Engineer: The target is a DinB-like domain-containing protein from Chloracidobacterium.

Target sequence: MPILRSLTQEYKRLLTESHTCLNAIPEAALYWRPALPHHDFSNRSSGESFIALAGGIEYVINGILSNYWDHPAEWTMRETLSTPARLQQYLTDVISLTSKFEATLTDDDLPKVIYLPTPRQTTIGTLLVERLALAAQHYGQAMATWRAFLSTTHHTAPPPIPPESETGT

Starting binder sequence: MTAAEATAEAIARFDAIVERLRRGAAPSDSDVADYERGGVRIRIFYEPIPAADRLTLELINGSRRRTIFWEQDRQ

Modelled complex:
Amino acid sequence: MPILRSLTQEYKRLLTESHTCLNAIPEAALYWRPALPHHDFSNRSSGESFIALAGGIEYVINGILSNYWDHPAEWTMRETLSTPARLQQYLTDVISLTSKFEATLTDDDLPKVIYLPTPRQTTIGTLLVERLALAAQHYGQAMATWRAFLSTTHHTAPPPIPPESETGT
Amino acid sequence: MTAAEATAEAIARFDAIVERLRRGAAPSDSDVADYERGGVRIRIFYEPIPAADRLTLELINGSRRRTIFWEQDRQ
Repeated sequence: MPILRSLTQEYKRLLTESHTCLNAIPEAALYWRPALPHHDFSNRSSGESFIALAGGIEYVINGILSNYWDHPAEWTMRETLSTPARLQQYLTDVISLTSKFEATLTDDDLPKVIYLPTPRQTTIGTLLVERLALAAQHYGQAMATWRAFLSTTHHTAPPPIPPESETGT
Repeated sequence: MTAAEATAEAIARFDAIVERLRRGAAPSDSDVADYERGGVRIRIFYEPIPAADRLTLELINGSRRRTIFWEQDRQ
């Protein structure tokens, strides 16, 4: 299997798993941020982490395909993607874009040089690996924040699946 | 005008420049802009980089920043 196809399959896996996870995340939890975390951790909601995941993939793919470098997740997309369903639609759009990318490039493109706005020279292949790692990190953070929300709501109401016999009193 | 409307207007202006350049037109001084609208600072400018000529749109609203780059391949 070409290296490019292995990378894009992993991108699609993370996008698809994120789409599936949103079936279980209610609107109230989507943009909930944990109480002040340790200063070494990003304080993001699950929705913001999924936007960063999809937006980072979109940024790299559109940049490579069209030389148009736009990271829309760094702006007002939270307001546009205000519900799980709207965020799921965005994830679907990025999956479609990833399929177009896979069909357009080959492994011969991976060593080609690109220049990033932080004055940094890299290759297409290196950038794709870096963005896959970031996408996986954003996915992990989204799930961790979702679990934290569940723990927080159990303090204010009877938990649906408590680990012990405590009840919401 | 809202920040969202000013942003959309600025992106449309930027995209029109990109389309003109894709069709082979030369860069123009009239492409360059620096203004504020809807609480958003908007800058459009050219940057040379080793592999391409880059057209940049910068949007700043308080602590939020969005930068859009378009790069025209040399020949």

Analyst: All structures and binding changes here are computed predictions, not measurements.

Engineer: The first trial is R66P. The binder's R66, in strand 4, forms a salt bridge with target D70 and rests against target P72 and W75. Where does the variant stand relative to the starting design?

Analyst: Far behind in predicted binding, so the start remains the working design. No reliable bound arrangement emerges. Proline removes the positive charge and lacks a backbone NH, which probably costs the salt bridge and may distort the strand.

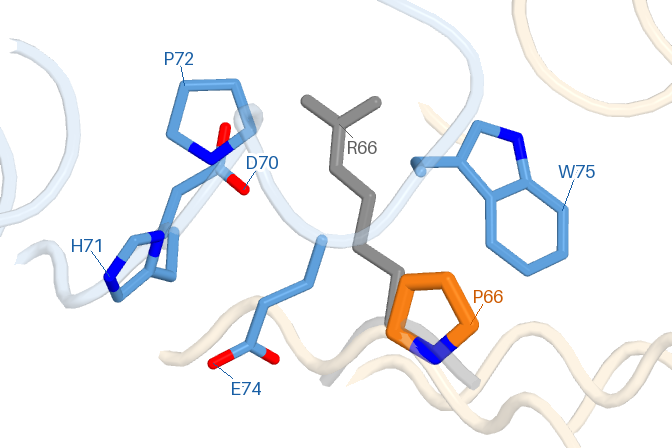
R66P on the earlier design's pose near target D70, P72 and W75, with the old side chain gray, the new one orange and target residues blue. Here and below, any dashes link polar atoms that lie close in one sampled model; the text follows the consensus of the predictions, so the two can differ.

Engineer: Take R66F/D73N, replacing that same arginine and a binder loop residue that only grazes target N67. Stronger or weaker?

Analyst: Much weaker in the prediction, again with no dependable pose, and both edits are dropped. Their effects can't be separated, but phenylalanine, like proline, cannot pair with target D70, which suggests the charge matters.

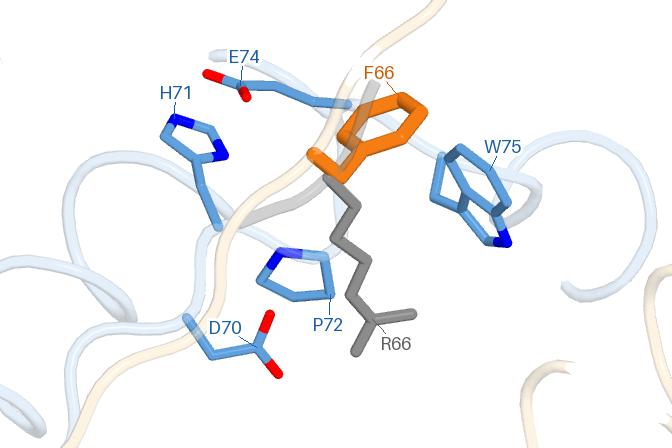
R66F on the earlier design's pose, near target D70, P72 and W75.

Engineer: Next is W70Y/E71F. Binder W70, in strand 4, lies against target Y68, and E71, in the following loop, hydrogen-bonds through its backbone to target N67. What's the effect on binding?

Analyst: Positive, as modelled, and this becomes the working design. Binder Y70 contacts target N67 and Y68, while F71 keeps a backbone bond to N67 and adds packing against target N67, W69 and P117. Binder V18 also reaches target Y68, and R22 and R54 bond to the backbone of target S66 and P117, though T7 loses its packing on target W75. A ring plausibly suits this aromatic and proline surface better than glutamate, but neither edit can take sole credit.

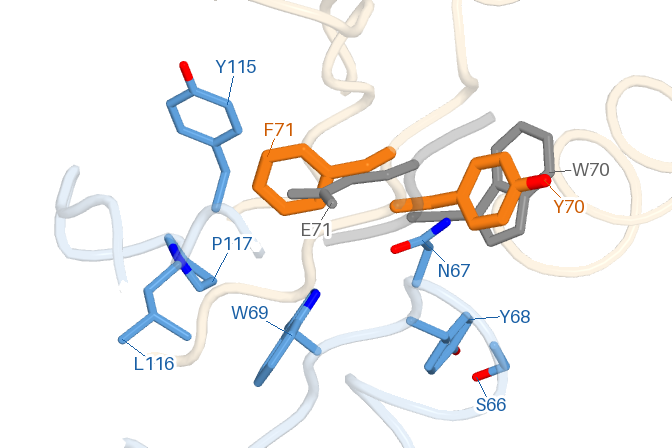
W70Y/E71F beside target N67, Y68, W69 and P117.

Engineer: Binder V18, in helix 1, now touches target Y68. Is V18A harmful or helpful?

Analyst: Harmful, by the prediction, so valine stays. Alanine makes no lasting contact with the target, and binder R22 loses its bond to target S66. A single methyl group seems too short to reach the tyrosine.

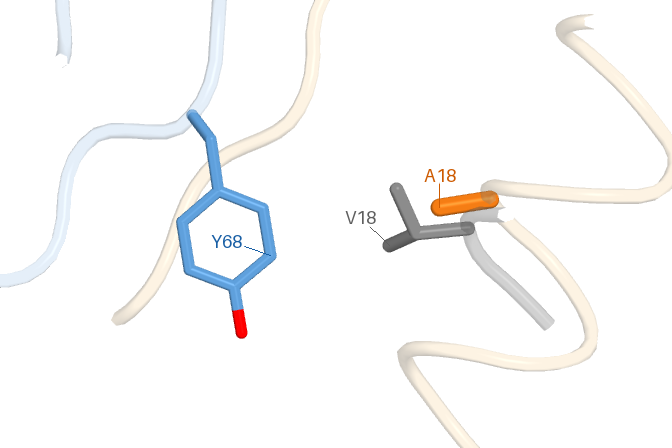
V18A beside target Y68.

Engineer: On the same helix, binder D15 hydrogen-bonds to target Y68 and packs against it. Does the D15M variant bind less well than the working design?

Analyst: Yes, it is expected to bind far less well, and is set aside. Methionine still touches target Y68, but the hydrogen bond is gone, and binder V18 and Y70 lose their contact with that ring. The aspartate may hold the tyrosine where its neighbours can pack around it.

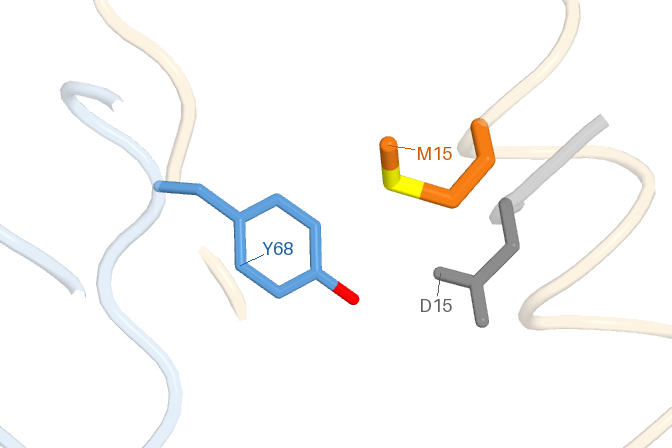
D15M beside target Y68.

Engineer: Binder R64, in strand 4, lies against target W75. Where does R64W stand relative to the working design?

Analyst: Far behind in the model, with no convincing bound pose, so arginine stays. A flexible, charged side chain can lie along a tryptophan's face, and a rigid second tryptophan may not fit there. Without a pose, that is conjecture.

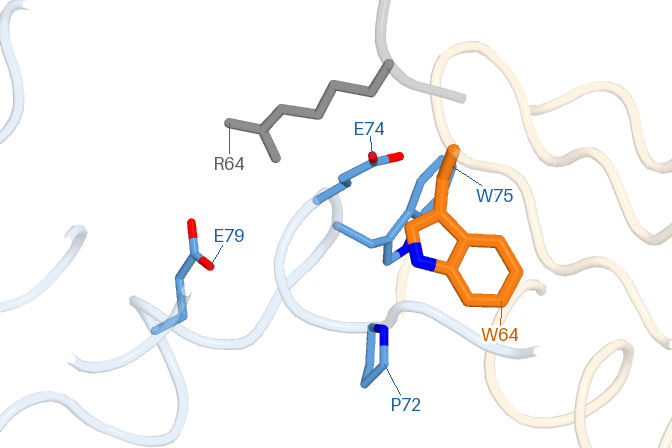
R64W on the earlier design's pose, near target P72, E74, W75 and E79.

Engineer: Now F14Y/P50L. Binder F14, in helix 1, contacts target Y68, and P50, in a loop, contacts target Y115. Would you call the result stronger or weaker?

Analyst: Weaker, as computed, and neither edit is kept. Both new residues touch the same partners as before, so the contacts don't explain the loss. Either edit could be responsible.

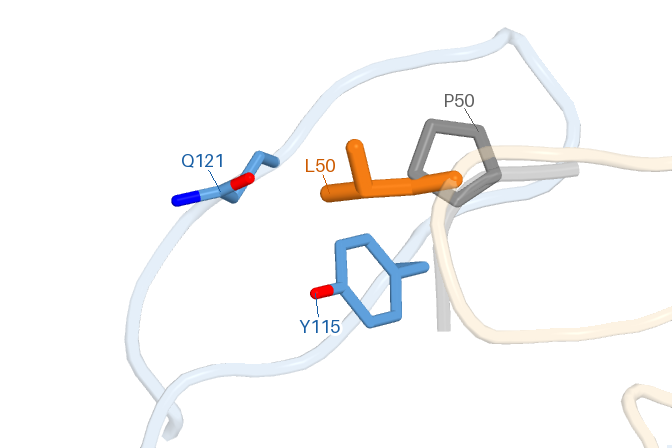
P50L near target Y115 and Q121.

Engineer: What effect does A51P/R54W have? Binder A51, in that loop, touches target Y115, and R54, in strand 3, hydrogen-bonds to the backbone of target P117.

Analyst: A positive one, in the prediction, and the working design takes both edits. Binder P51 stays against target Y115, while W54 trades the hydrogen bond for packing across target W69, Y115, L116 and P117. Binder I49 gains target P117 and P119, although F69 and F71 give up packing on target W69, and F71 on P117. The broad tryptophan ring probably covers this hydrophobic patch well, and proline may steady the loop, but their shares are unresolved.

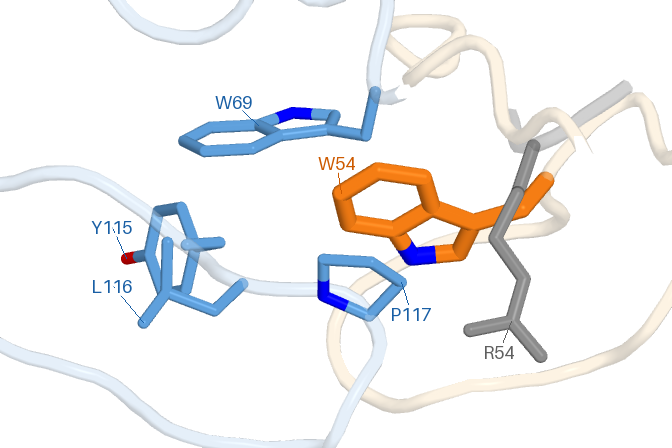
R54W beside target W69, Y115, L116 and P117.

Engineer: Binder T7, in helix 1, now only brushes target W75. Is T7I helpful or harmful?

Analyst: Helpful, the model indicates, and I7 joins the working design. It packs against target W75 and T76. Binder R65 also gains a backbone hydrogen bond to target W75, and R66 reaches target T76. Isoleucine is branched like threonine but larger and nonpolar, so it likely fills the space beside the tryptophan better.

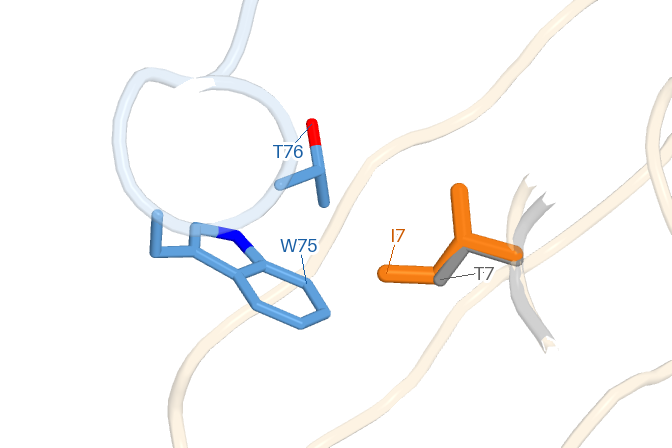
T7I beside target W75 and T76, with the old binder laid onto the new pose.

Engineer: Binder I49, in strand 2, rests on target P119. Does the I49F variant bind less well?

Analyst: Yes, predicted binding falls, so isoleucine stays. Phenylalanine still touches target P119, but the bond from binder R65 to target W75 disappears. The bulkier ring may shift how the binder sits.

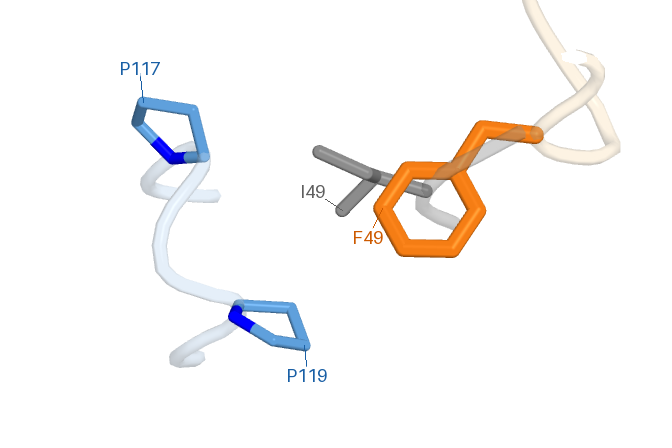
I49F near target P117 and P119.

Engineer: D15T/I49T replaces the binder's hydrogen-bond partner for target Y68 and that same contact with target P119. Where does it stand?

Analyst: Far behind the working design in the prediction, and it is discarded. Binder T15 hardly reaches target Y68, while T49 still meets target P119. Binder R66, Y70 and F71 pick up contacts, but I7 loses target T76, R66 loses target A73, and R65 loses its bond to target W75. As with D15M, the missing hydrogen bond to Y68 is a likely cause, though I49T may contribute.

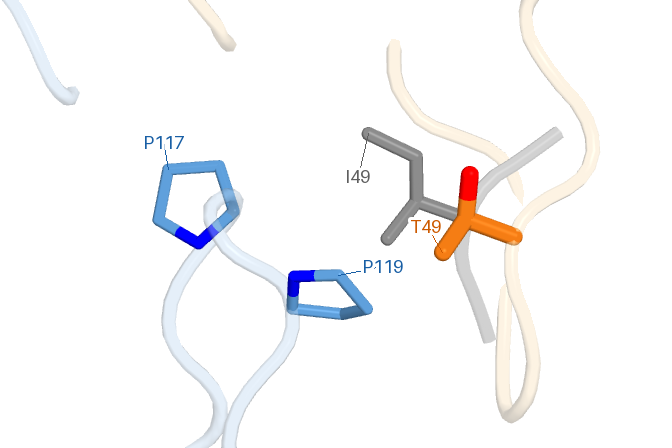
I49T near target P117 and P119.

Engineer: Binder P51 sits against target Y115. Would P51F make a stronger or weaker binder?

Analyst: Weaker, as modelled, so proline remains. Phenylalanine keeps the contact with target Y115, but binder I49 comes away from target P119. A compact residue may let this loop and the adjoining strand settle closer to the target.

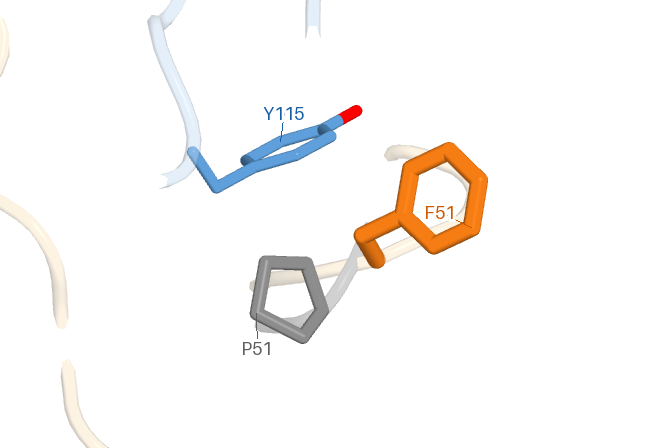
P51F beside target Y115.

Engineer: Binder L59, in strand 3, packs against target W75. What's the effect of L59M?

Analyst: Neutral, by the prediction, and the working design keeps leucine. Methionine only skims target W75, so this contact seems to tolerate some loosening, at least with a similar hydrophobic residue.

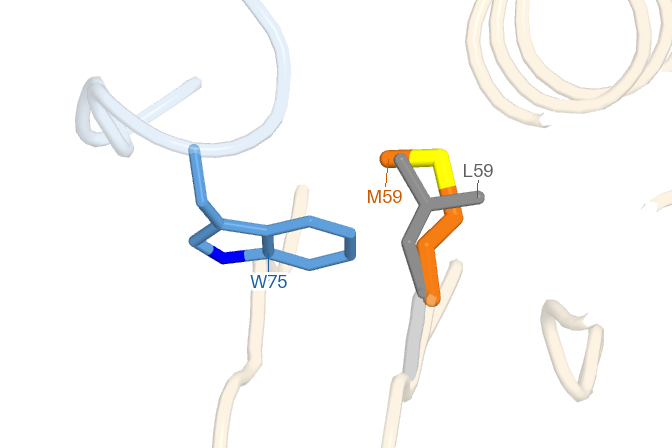
L59M beside target W75.

Engineer: Consider F14R/Y70H. Binder F14 packs against target Y68, and binder Y70 now makes only glancing contact with target S66, N67 and Y68. Harmful or helpful?

Analyst: Very harmful in the model, and neither edit is kept. Binder R14 touches and hydrogen-bonds to target Y68 and forms a salt bridge with target D70. Binder H70 contacts target P117 and pairs its backbone with target W69, while binder I68 pairs with target H71, suggesting that strand 4 has slipped along the target. Binder R66 loses its own salt bridge, D15 its packing on target Y68, and R65 its bond to target W75. The new bonds apparently don't compensate for the rearrangement, whichever edit drives it.

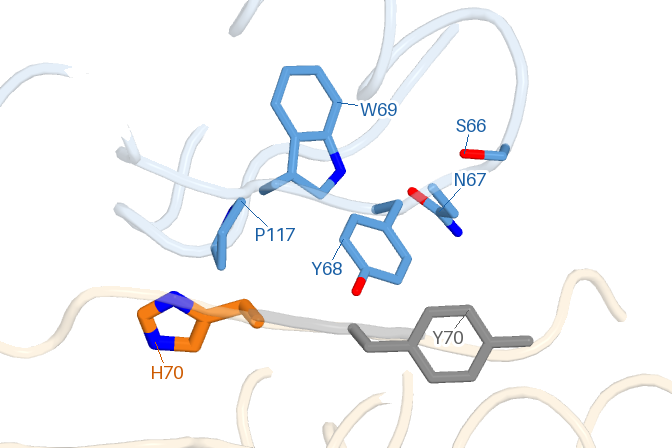
Y70H near target N67, Y68, W69 and P117.

Engineer: Binder W54 lies against target W69 and P117. Does the W54L variant bind less well than the working design?

Analyst: Yes, it is predicted to, and tryptophan stays. Leucine reaches only target P117, and binder R65 loses its bond to target W75. Binder F69 and Y70 gain contact with target W69 and N67, respectively, without making up the difference. The position seems to need a side chain broad enough to span the patch.

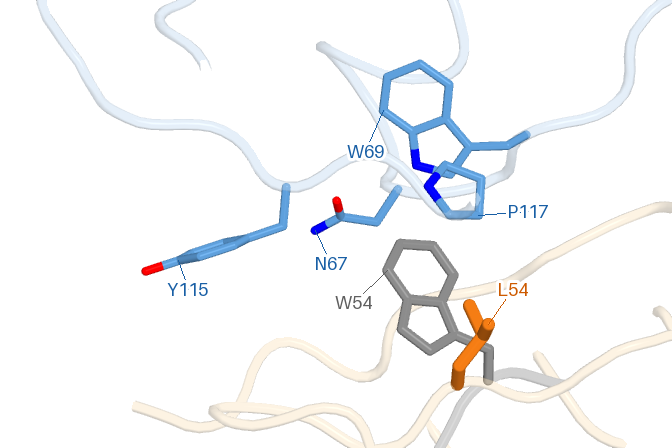
W54L near target W69, Y115 and P117.

Engineer: Binder F69, in strand 4, pairs its backbone with target W69 and packs against target P117. Where does F69Y stand?

Analyst: About level in predicted binding, so the working design is unchanged. Tyrosine keeps both interactions, and its hydroxyl appears to add little.

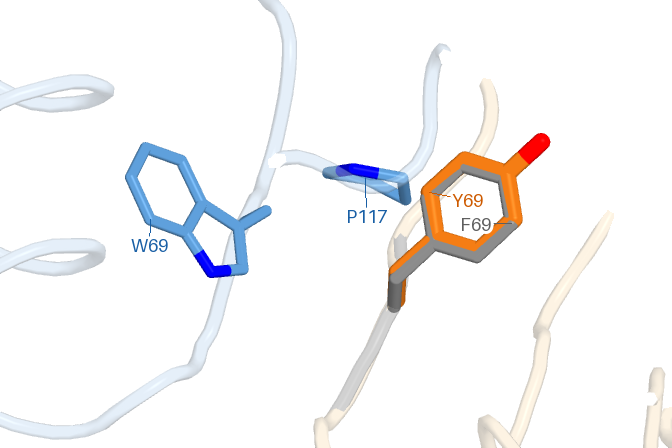
F69Y beside target W69 and P117.

Engineer: Which design comes out best overall?

Analyst: The one carrying T7I/A51P/R54W/W70Y/E71F. It is predicted to bind far better than the start, with a confidently modelled interface.

Final binder sequence: MTAAEAIAEAIARFDAIVERLRRGAAPSDSDVADYERGGVRIRIFYEPIPPADWLTLELINGSRRRTIFYFQDRQ

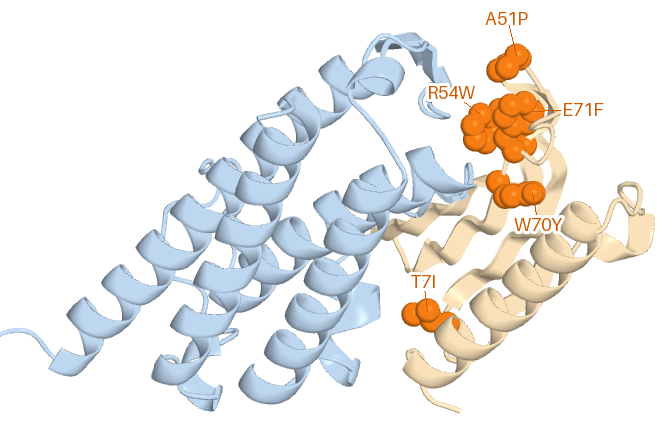
The final complex, with the target pale blue, the binder pale orange and side chains that differ from the start as orange spheres.

Engineer: What does this target want from a binder?

Analyst: The predictions favor a strand that pairs with the target's backbone at N67 and W69, here through aromatic binder residues F71 and F69, with tyrosine also tolerated at 69. Binder R66 supplies a positive charge for target D70. Around target Y68, they favor a hydrogen-bonding aspartate at binder position 15, flanked by hydrophobic F14 and V18.

Target W75 is best served by isoleucine at binder position 7, arginine at 64, and leucine or methionine at 59. The patch of target W69, Y115, P117 and P119 suits a broad tryptophan at binder position 54, a compact proline at 51 and isoleucine at 49.

The predictions argue against replacing binder D15, R64 or R66, shrinking V18 or W54, putting phenylalanine at 49 or 51, and adding polar contacts at the price of the existing strand pairing.